# Design review of a minibinder for an antirepressor protein

The target was the bacterial antirepressor protein ant N-terminal domain-containing protein.

Target sequence: MTTRAIMPIEQKAVLFYNDEILAVRMEDGSVFVPIRPIVERLGLNWSGQYSRIKRDPVLGKVQGVCVIQTPGGRQEALSIPLDYLSGFLFGINADRVKPEFREDVIRYQMECYKVLSEALTEGRLITDLTFDDLLQTADPGAVQAYQIAQAVMRLARNQILLESRLTGRIDDHEGRLVTLEAQLGDTGRNVTPDQASQLSQAVKAVAIELGKKSGRNEFGAIYGELYRKFGITSYKMLPARRFDEAMQFLTNWHESITGAVAPF

Starting binder sequence: ETILELVSKIEKADTKEEKQKYLKKTMIEQSKFMKKYEDSDSEVLLYLFFIIKFGLIWLAGRFGMDADEFEEEFAELLQ

Computed backbone of the complex, before any changes:
């Protein structure tokens, strides 16, 4: 039977973050991961993910049916190589995930990015080989594909960082703004919408200039420092009396990077 | 336009609409690249293609596109 289940030589529960996942080792040393438990943990439709794996031009080639041991006996489980797990999780559409698991999916995706980014930055694709070694012997297109992969992962990193900061800021703003406005009155009034817009523009200007030097999206670093310095969890919660101080802080920062007068 | 130039344009774009436009062009050019090597058995190349493809699909969703439609269109280009 050309579709016969693969018999692993070893089976192990391993940790991936706070979740145990099952991994199996084949006679050739390759490691595979049954996917259904992961999909079900994340609240995704198994039938849909099964079809997606089977039809994908890469996953369809690398997937295998492995025999695993469960409390109910031997089971056949659609599995993918461990090296592909991070990319599979990265490719999940978070909008299709049940709301209660959506942050879990984003967390997995952020960690998958860290693993993939480290491997690509260090020239490693497979944990036991360096990427430089593979490129010296690889298909002529591999160098180009490597460069594209690095660029795409850089975009993904920047997007993850941007969304993480905006999501946390938006949720915090709504709850805290209502509460603080009710409690503080005139003596504790927060910045006006116009002042908040000026703060946001100043943060953007500093983040752009810092990002030119670092090659990274620096929005969260700038907001994080602002929040730590002023004891706030969102820029809209900055006390109005400290607005000039905050603008000066951002101006000084911008000037320290550029050596020029800040544009805000 | 090269694929790297298109990715750079996505990074520099100021609006979601511009990001969506260049991402779709990137998908088209990447699919041509992947088809050029469709018969390759290189594990390195296959893995890199996998990373690129799912990265682009993920970005489509984050830029406000329908990621499932994007993935389907990508798959059609690879046939």

Every structure and outcome described here was computed, and none rests on a binding measurement.

## The middle of helix 3 and neighboring helices

The first mutant, Q30N+I51V, was predicted to bind about as tightly as the starting design. On binder helix 3, Ile51 had rested against target Leu116 and Met153, and the shorter valine reached only Met153. Binder position 30 grazed target Ile148 with either side chain. Elsewhere the binder gained contacts with target Asp139 and Pro140, while its Trp58 lost a hydrogen bond to target Gln109. These shifts may have offset one another. The starting design remained the parent, the design from which the next mutant was made.

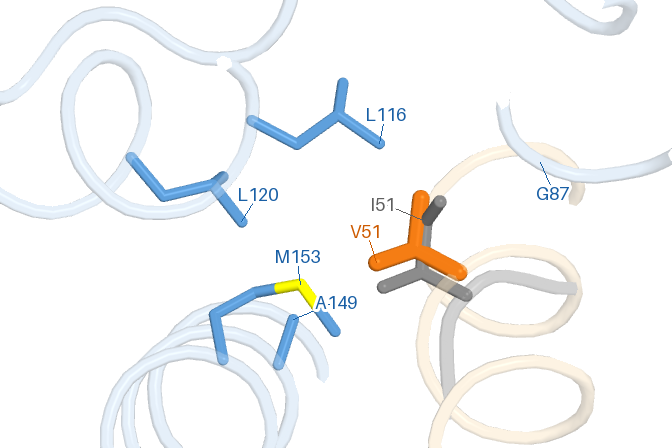
The I51V change, with the old side chain in gray, the new one in orange and target residues, including Leu116 and Met153, in blue. Only one of the repeated predictions is pictured each time, with dashes for its possible hydrogen bonds; only those that persist from model to model count as bonds in the text.

L48S+E72D was favored by the calculation. Binder Leu48 had touched target Ala145 and Tyr146, and serine kept only Ala145, but nearby binder Val44 picked up target Tyr146 and Ala142. On helix 4, Asp72 formed a salt bridge with target Arg55, where the longer Glu72 had found no steady partner. The gain could have come from that charge pair or from helix 3 settling around a smaller side chain, and the mutant did not separate the two. Both changes were carried forward.

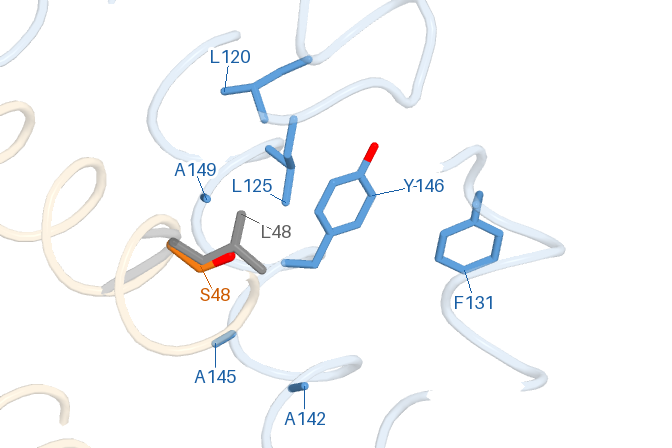
The L48S change near target Leu125, Ala142, Ala145 and Tyr146.

F50D+D72A was predicted to weaken binding, and the parent was kept. Binder Phe50 had occupied a largely nonpolar patch formed by target Val58, Leu59, Tyr84, Gly87 and Phe88. Aspartate gave up those contacts and brought a negative charge close to target Asp56. Alanine at binder position 72 removed the salt bridge to target Arg55, and binder Tyr47 also lost its hydrogen bond to the backbone of target Asp83. Emptying the patch and breaking the charge pair were both plausible costs.

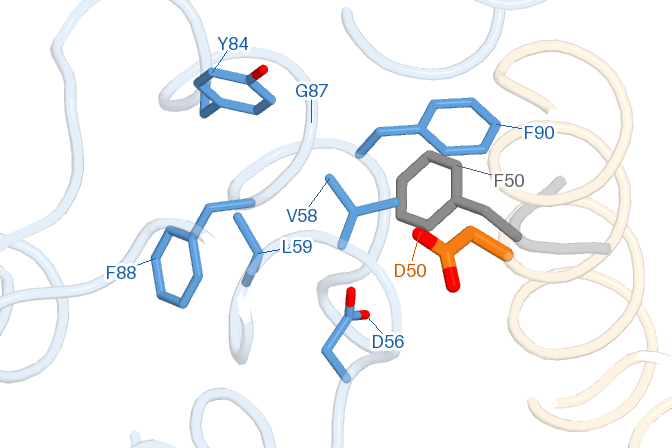
The F50D change among target Asp56, Val58, Leu59, Tyr84 and Phe88.

With F54L alone, the binder was less likely to bind, by the model, and the change was dropped. The ring of binder Phe54 had spanned target Arg52, Asp56, Leu59, Phe88 and Gly91, a mix of charged and nonpolar neighbors. Leucine touched only target Gly87. It probably surrendered the ring's broad contact without offering any polar interaction in exchange.

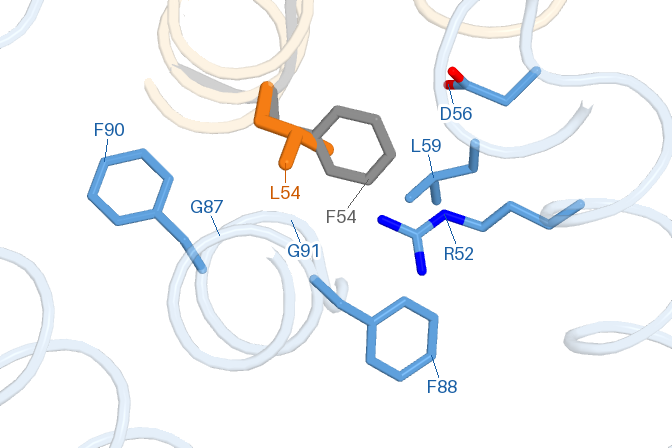
The F54L change with target Arg52, Leu59, Gly87, Phe88 and Gly91.

## The flanking helices

A75I was predicted to boost binding. On binder helix 4, Ala75 had only brushed target Arg55, whereas isoleucine lay against it. Arginine has a hydrocarbon stretch below its charged tip, so a larger nonpolar neighbor could plausibly add useful contact there. Elsewhere binder Leu56 gained contact with target Val152, and binder Val44 lost contact with target Tyr146. This mutant became the parent.

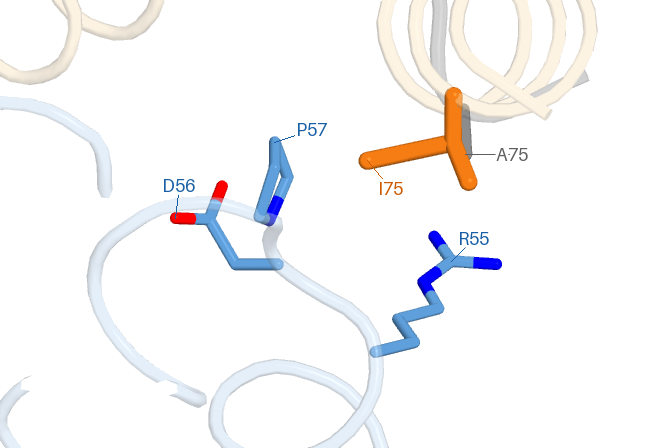
The A75I change beside target Arg55, Asp56 and Pro57.

The calculation strongly disfavored F33I+F50I+F63R+D68S, and the parent stood. The mutant could not be placed on the target with confidence, so only the old contacts offered clues. Binder Phe33 had covered target Gly141, Gln144, Ala145 and Ile148, and binder Phe50 had filled the patch around target Leu59 and Phe88. Binder Asp68 had made a hydrogen bond to target Asn93 and a salt bridge to target Arg96, while binder Phe63 had scarcely reached target Gln159. Disturbing several separate footholds at once may have been too much, but no single change could be blamed.

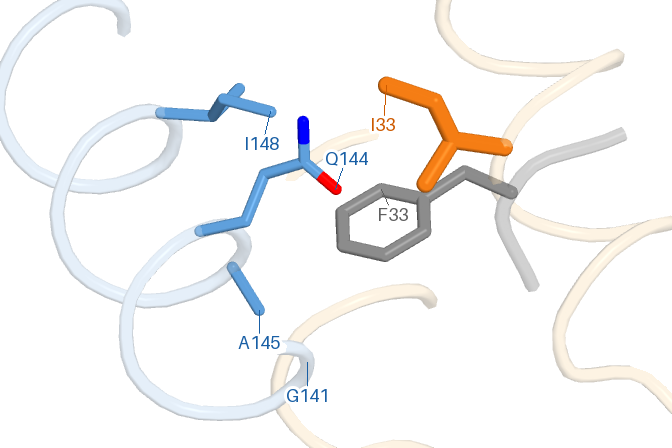
The F33I change with target Gly141, Gln144, Ala145 and Ile148.

The mutant V7N+E11Q+F33S+L59N was predicted to bind more weakly and was set aside. On binder helix 1, Asn7 kept valine's contact with target Ala151, added a hydrogen bond to its backbone and reached target Leu155. Binder Gln11 retained the hydrogen bond to target Asn158 but left Leu155, which binder Asn59 still touched, as leucine had. Binder Ser33 held none of the ring's contacts. A likely reading was that this largely nonpolar face of the target helix preferred nonpolar cover, and that an added hydrogen bond did not compensate.

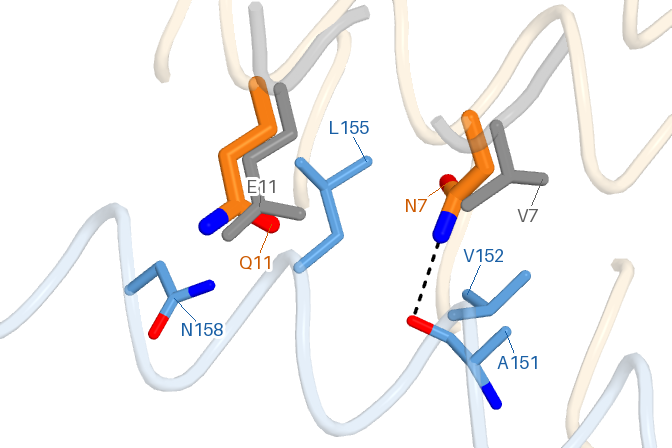
The V7N and E11Q changes facing target Ala151, Leu155 and Asn158.

## The start of helix 3 and other contact sites

V44E left predicted binding essentially unchanged, so the parent kept valine. Binder Val44 had nestled among target Leu125, Leu134 and Ala142, while glutamate made only glancing contact with Leu134. That the design could shed this packing and accept a charge suggested that position 44 bore little of the load.

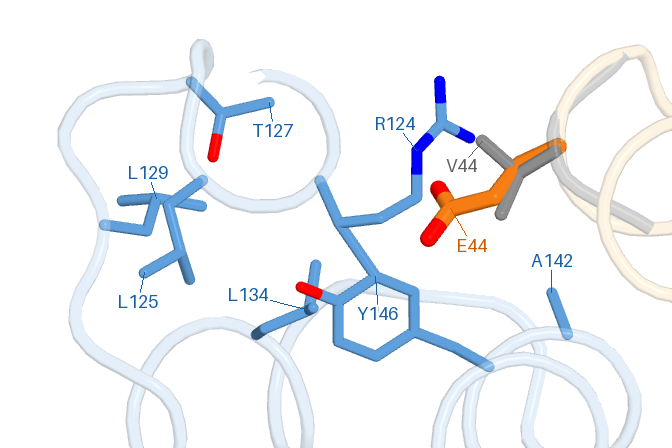
The V44E change near target Leu125, Leu134 and Ala142.

One residue along, L45R was predicted to diminish binding sharply and was not kept. Binder Leu45 had sat against target Gly141, and arginine met Ala142 instead. Effects appeared across the interface: binder Glu38 lost a backbone hydrogen bond to target Lys61, binder Val44 and Phe54 lost target Leu125 and Phe88 respectively, and binder Glu71 came near the like charge of target Asp56. The local contact alone did not explain so large a drop. A long, charged side chain may have fitted poorly against these small target residues and shifted the whole binder.

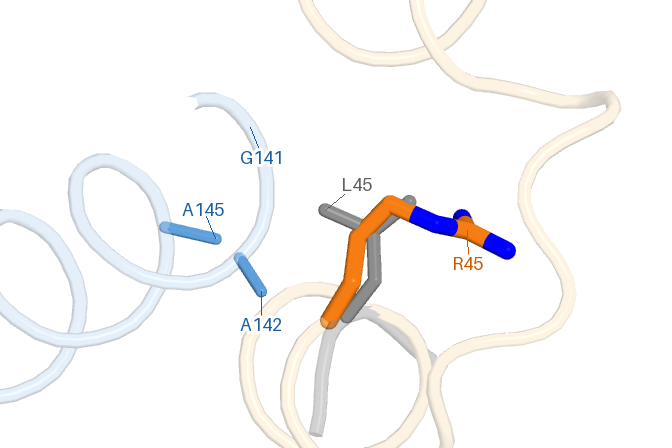
The L45R change next to target Gly141, Ala142 and Ala145.

I3F+V44I was neither favored nor disfavored by the calculation, and the parent stayed. Binder position 3 lay against target Ile148 as either isoleucine or phenylalanine. Binder Ile44 kept target Leu134 and Ala142 and exchanged Leu125 for Leu129. Binder Glu11 meanwhile traded its hydrogen bond to target Asn158 for a salt bridge to target Arg154. These looked like roughly even exchanges.

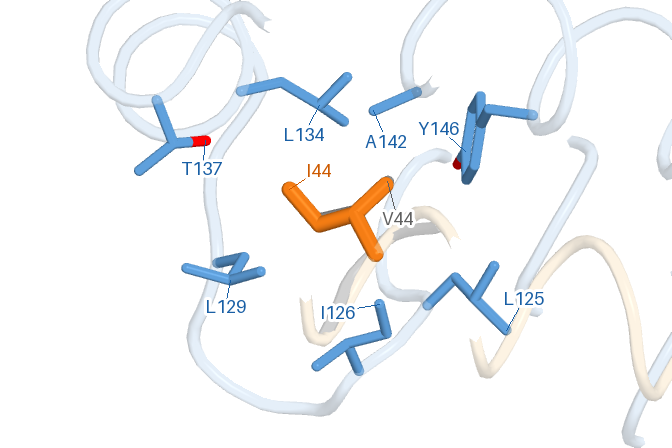
The V44I change among target Leu125, Leu129, Leu134 and Ala142.

By the model, V44M+L45V+W58N+D66E was less likely to bind, and none of it was carried forward. Binder Trp58 had stretched from target Phe90 to Ala156, Gln159 and Ile160. Asparagine kept only Phe90, adding a hydrogen bond to its backbone. Binder Glu66 did not reproduce the salt bridge from Asp66 to target Arg96, despite having the same charge, and binder Asp68 lost its hold on target Asn93. Binder Met44 left target Leu125 and Leu134 for Tyr146, and binder Val45 met target Ala142 in place of Gly141. The missing tryptophan ring and the loosened polar cluster were plausible causes, though neither was tested alone.

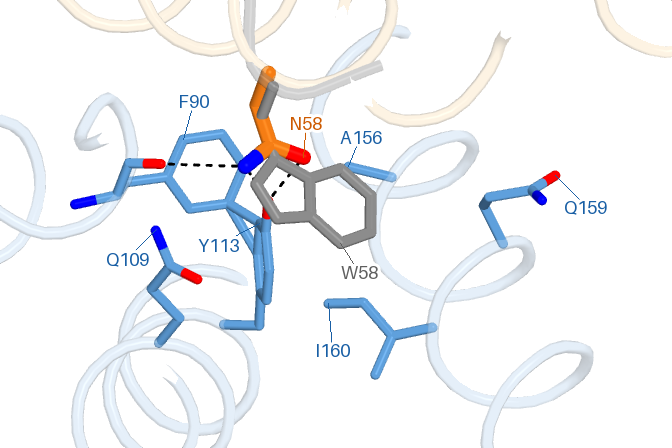
The W58N change with target Phe90, Ala156, Gln159 and Ile160.

For I3F+V44F, predicted binding stayed level with the parent, which was retained. Binder Phe3 reached target Val152 as well as Ile148, and binder Phe44 gained target Tyr146 while giving up Leu125. Binder Ser48 and Phe49, however, both lost contact with target Ala145. The extra bulk seemed to redistribute contact without improving the fit.

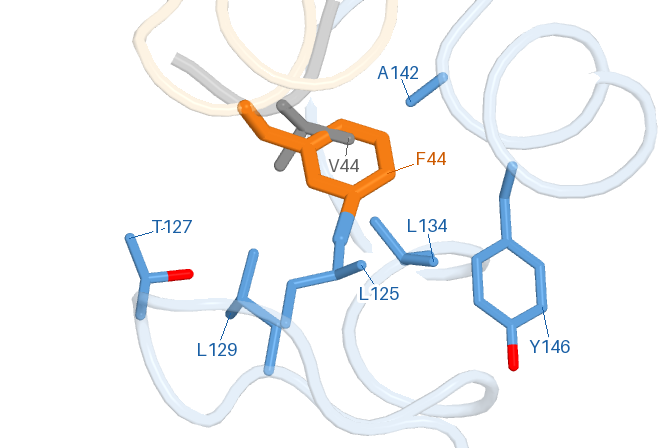
The V44F change near target Leu125, Leu134, Ala142 and Tyr146.

## Along helix 3 and helix 1

L45V+L46F+K53N+G55W was predicted to bind far more weakly and was discarded. Binder Asn53 lost the salt bridge that lysine had made with target Asp56. Binder Gly55 had lain just within reach of target Val152 and Met153, and tryptophan pushed in among target Phe90, Tyr113, Val152 and Ala156. Binder Phe46 met target Val62 and Tyr84 instead of Val58, and binder Val45 again met target Ala142. Hydrogen bonds to target Lys61 and Asp83 disappeared. The new rings may have displaced helix 3 even as they added contacts, although the lost charge pair could also have mattered.

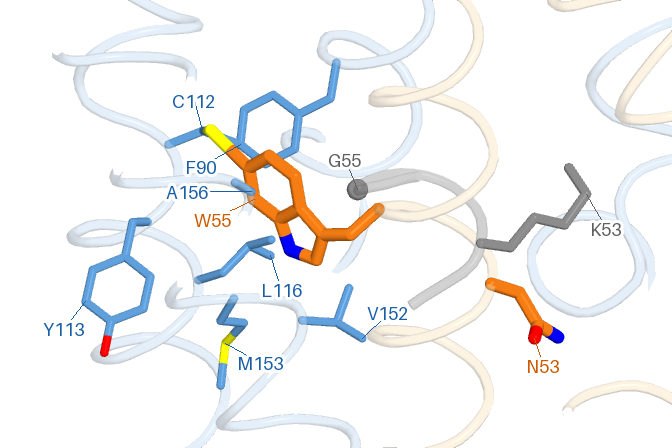
The G55W and K53N changes, shown with target Phe90, Tyr113, Val152, Met153 and Ala156.

V7I+V44E+L46K+F54Q was predicted to strengthen binding, and all four changes passed into the parent. Binder Gln54 gave up the ring's contacts with target Arg52 and Leu59, stayed against Gly91 and formed hydrogen bonds to the backbone of target Gly87 and Phe88, which leucine's side chain could not have done. Binder Ile7 extended from target Ala151 to Leu155, and binder Lys46 preserved leucine's contact with target Val58. Binder Glu44 now touched target Leu125 and Ile126, with a hydrogen bond to the Ile126 backbone. Since V44E alone had been neutral, the gain presumably needed at least one of the other changes.

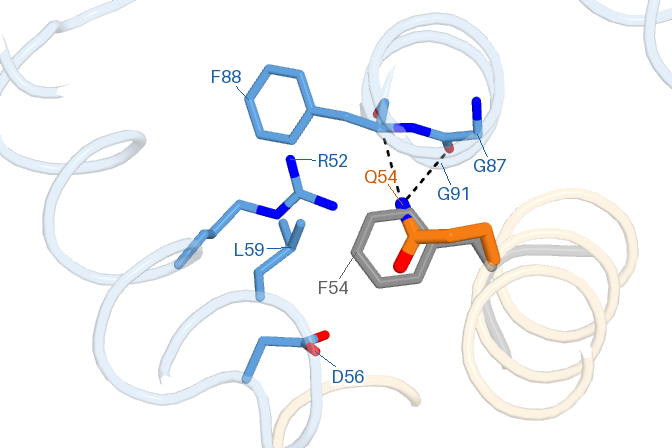
The F54Q change among target Arg52, Leu59, Gly87, Phe88 and Gly91.

I3L+I10T+E43H+F49I was about as likely to bind as its parent, by the model, and was not adopted. Binder Leu3 and Thr10 kept the existing contacts with target Ile148 and Leu155 respectively. Binder His43 settled against target Tyr84, which glutamate had only skimmed, while binder Ile49 largely withdrew from target Ala145. Small gains and losses may have cancelled.

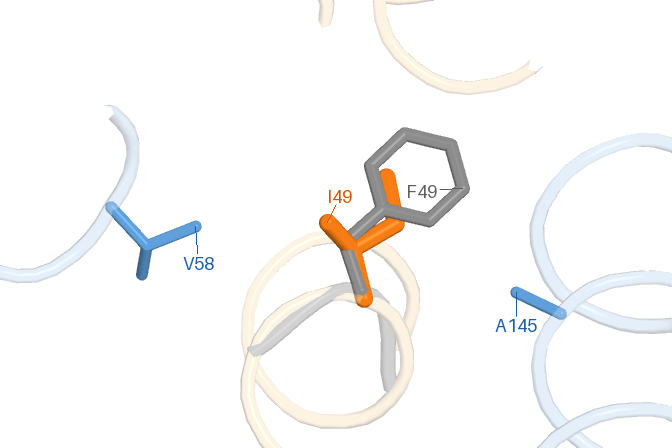
The F49I change with target Val58 and Ala145.

## The whole interface

The best design overall carried V7I+V44E+L46K+L48S+F54Q+E72D+A75I. It was predicted to bind far more tightly than the starting design, and its interface was modelled with confidence.

Final binder sequence: ETILELISKIEKADTKEEKQKYLKKTMIEQSKFMKKYEDSDSEELKYSFFIIKQGLIWLAGRFGMDADEFEDEFIELLQ

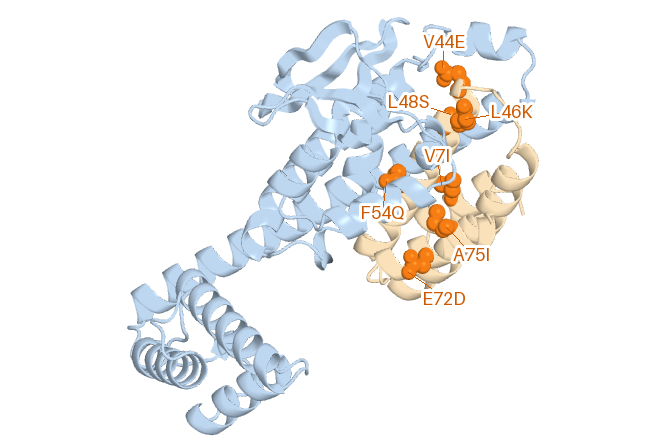
The final complex, with the target in pale blue, the binder in pale orange and the side chains that differ from the start as orange spheres.

The predictions favored a binder with helix 3 at the center of the interface and large nonpolar side chains at its main footholds. These were binder Phe50 in the patch around target Leu59 and Phe88, binder Trp58 between target Phe90 and Ile160, and binder Phe33 on helix 2 over target Ala145 and Ile148. Every mutant that replaced one of these rings was disfavored, though each carried other changes too. Nonpolar residues at binder positions 7 and 59 appeared to suit the surface around target Leu155. At binder position 54, phenylalanine was preferred to leucine, and a glutamine bonded to the target backbone belonged to the best combination.

Around that core, the favored designs matched the target's charges: binder Lys53 with target Asp56, binder Arg62 with target Glu163, binder Asp66 and Asp68 with target Arg96, and binder Glu71 and Asp72 with target Arg52 and Arg55 respectively. Isoleucine at binder position 75 was the only change favored in isolation, although its contact with target Arg55 was not among the steady ones in the final complex.

Binder positions 3 and 44 tolerated varied side chains, nonpolar at 3 and even acidic at 44. The predictions argued most directly against arginine at binder position 45 and leucine at 54. With the lesser certainty of combined changes, they also argued against an acid at 50, the loss of lysine at 53 and a bulky replacement for Gly55.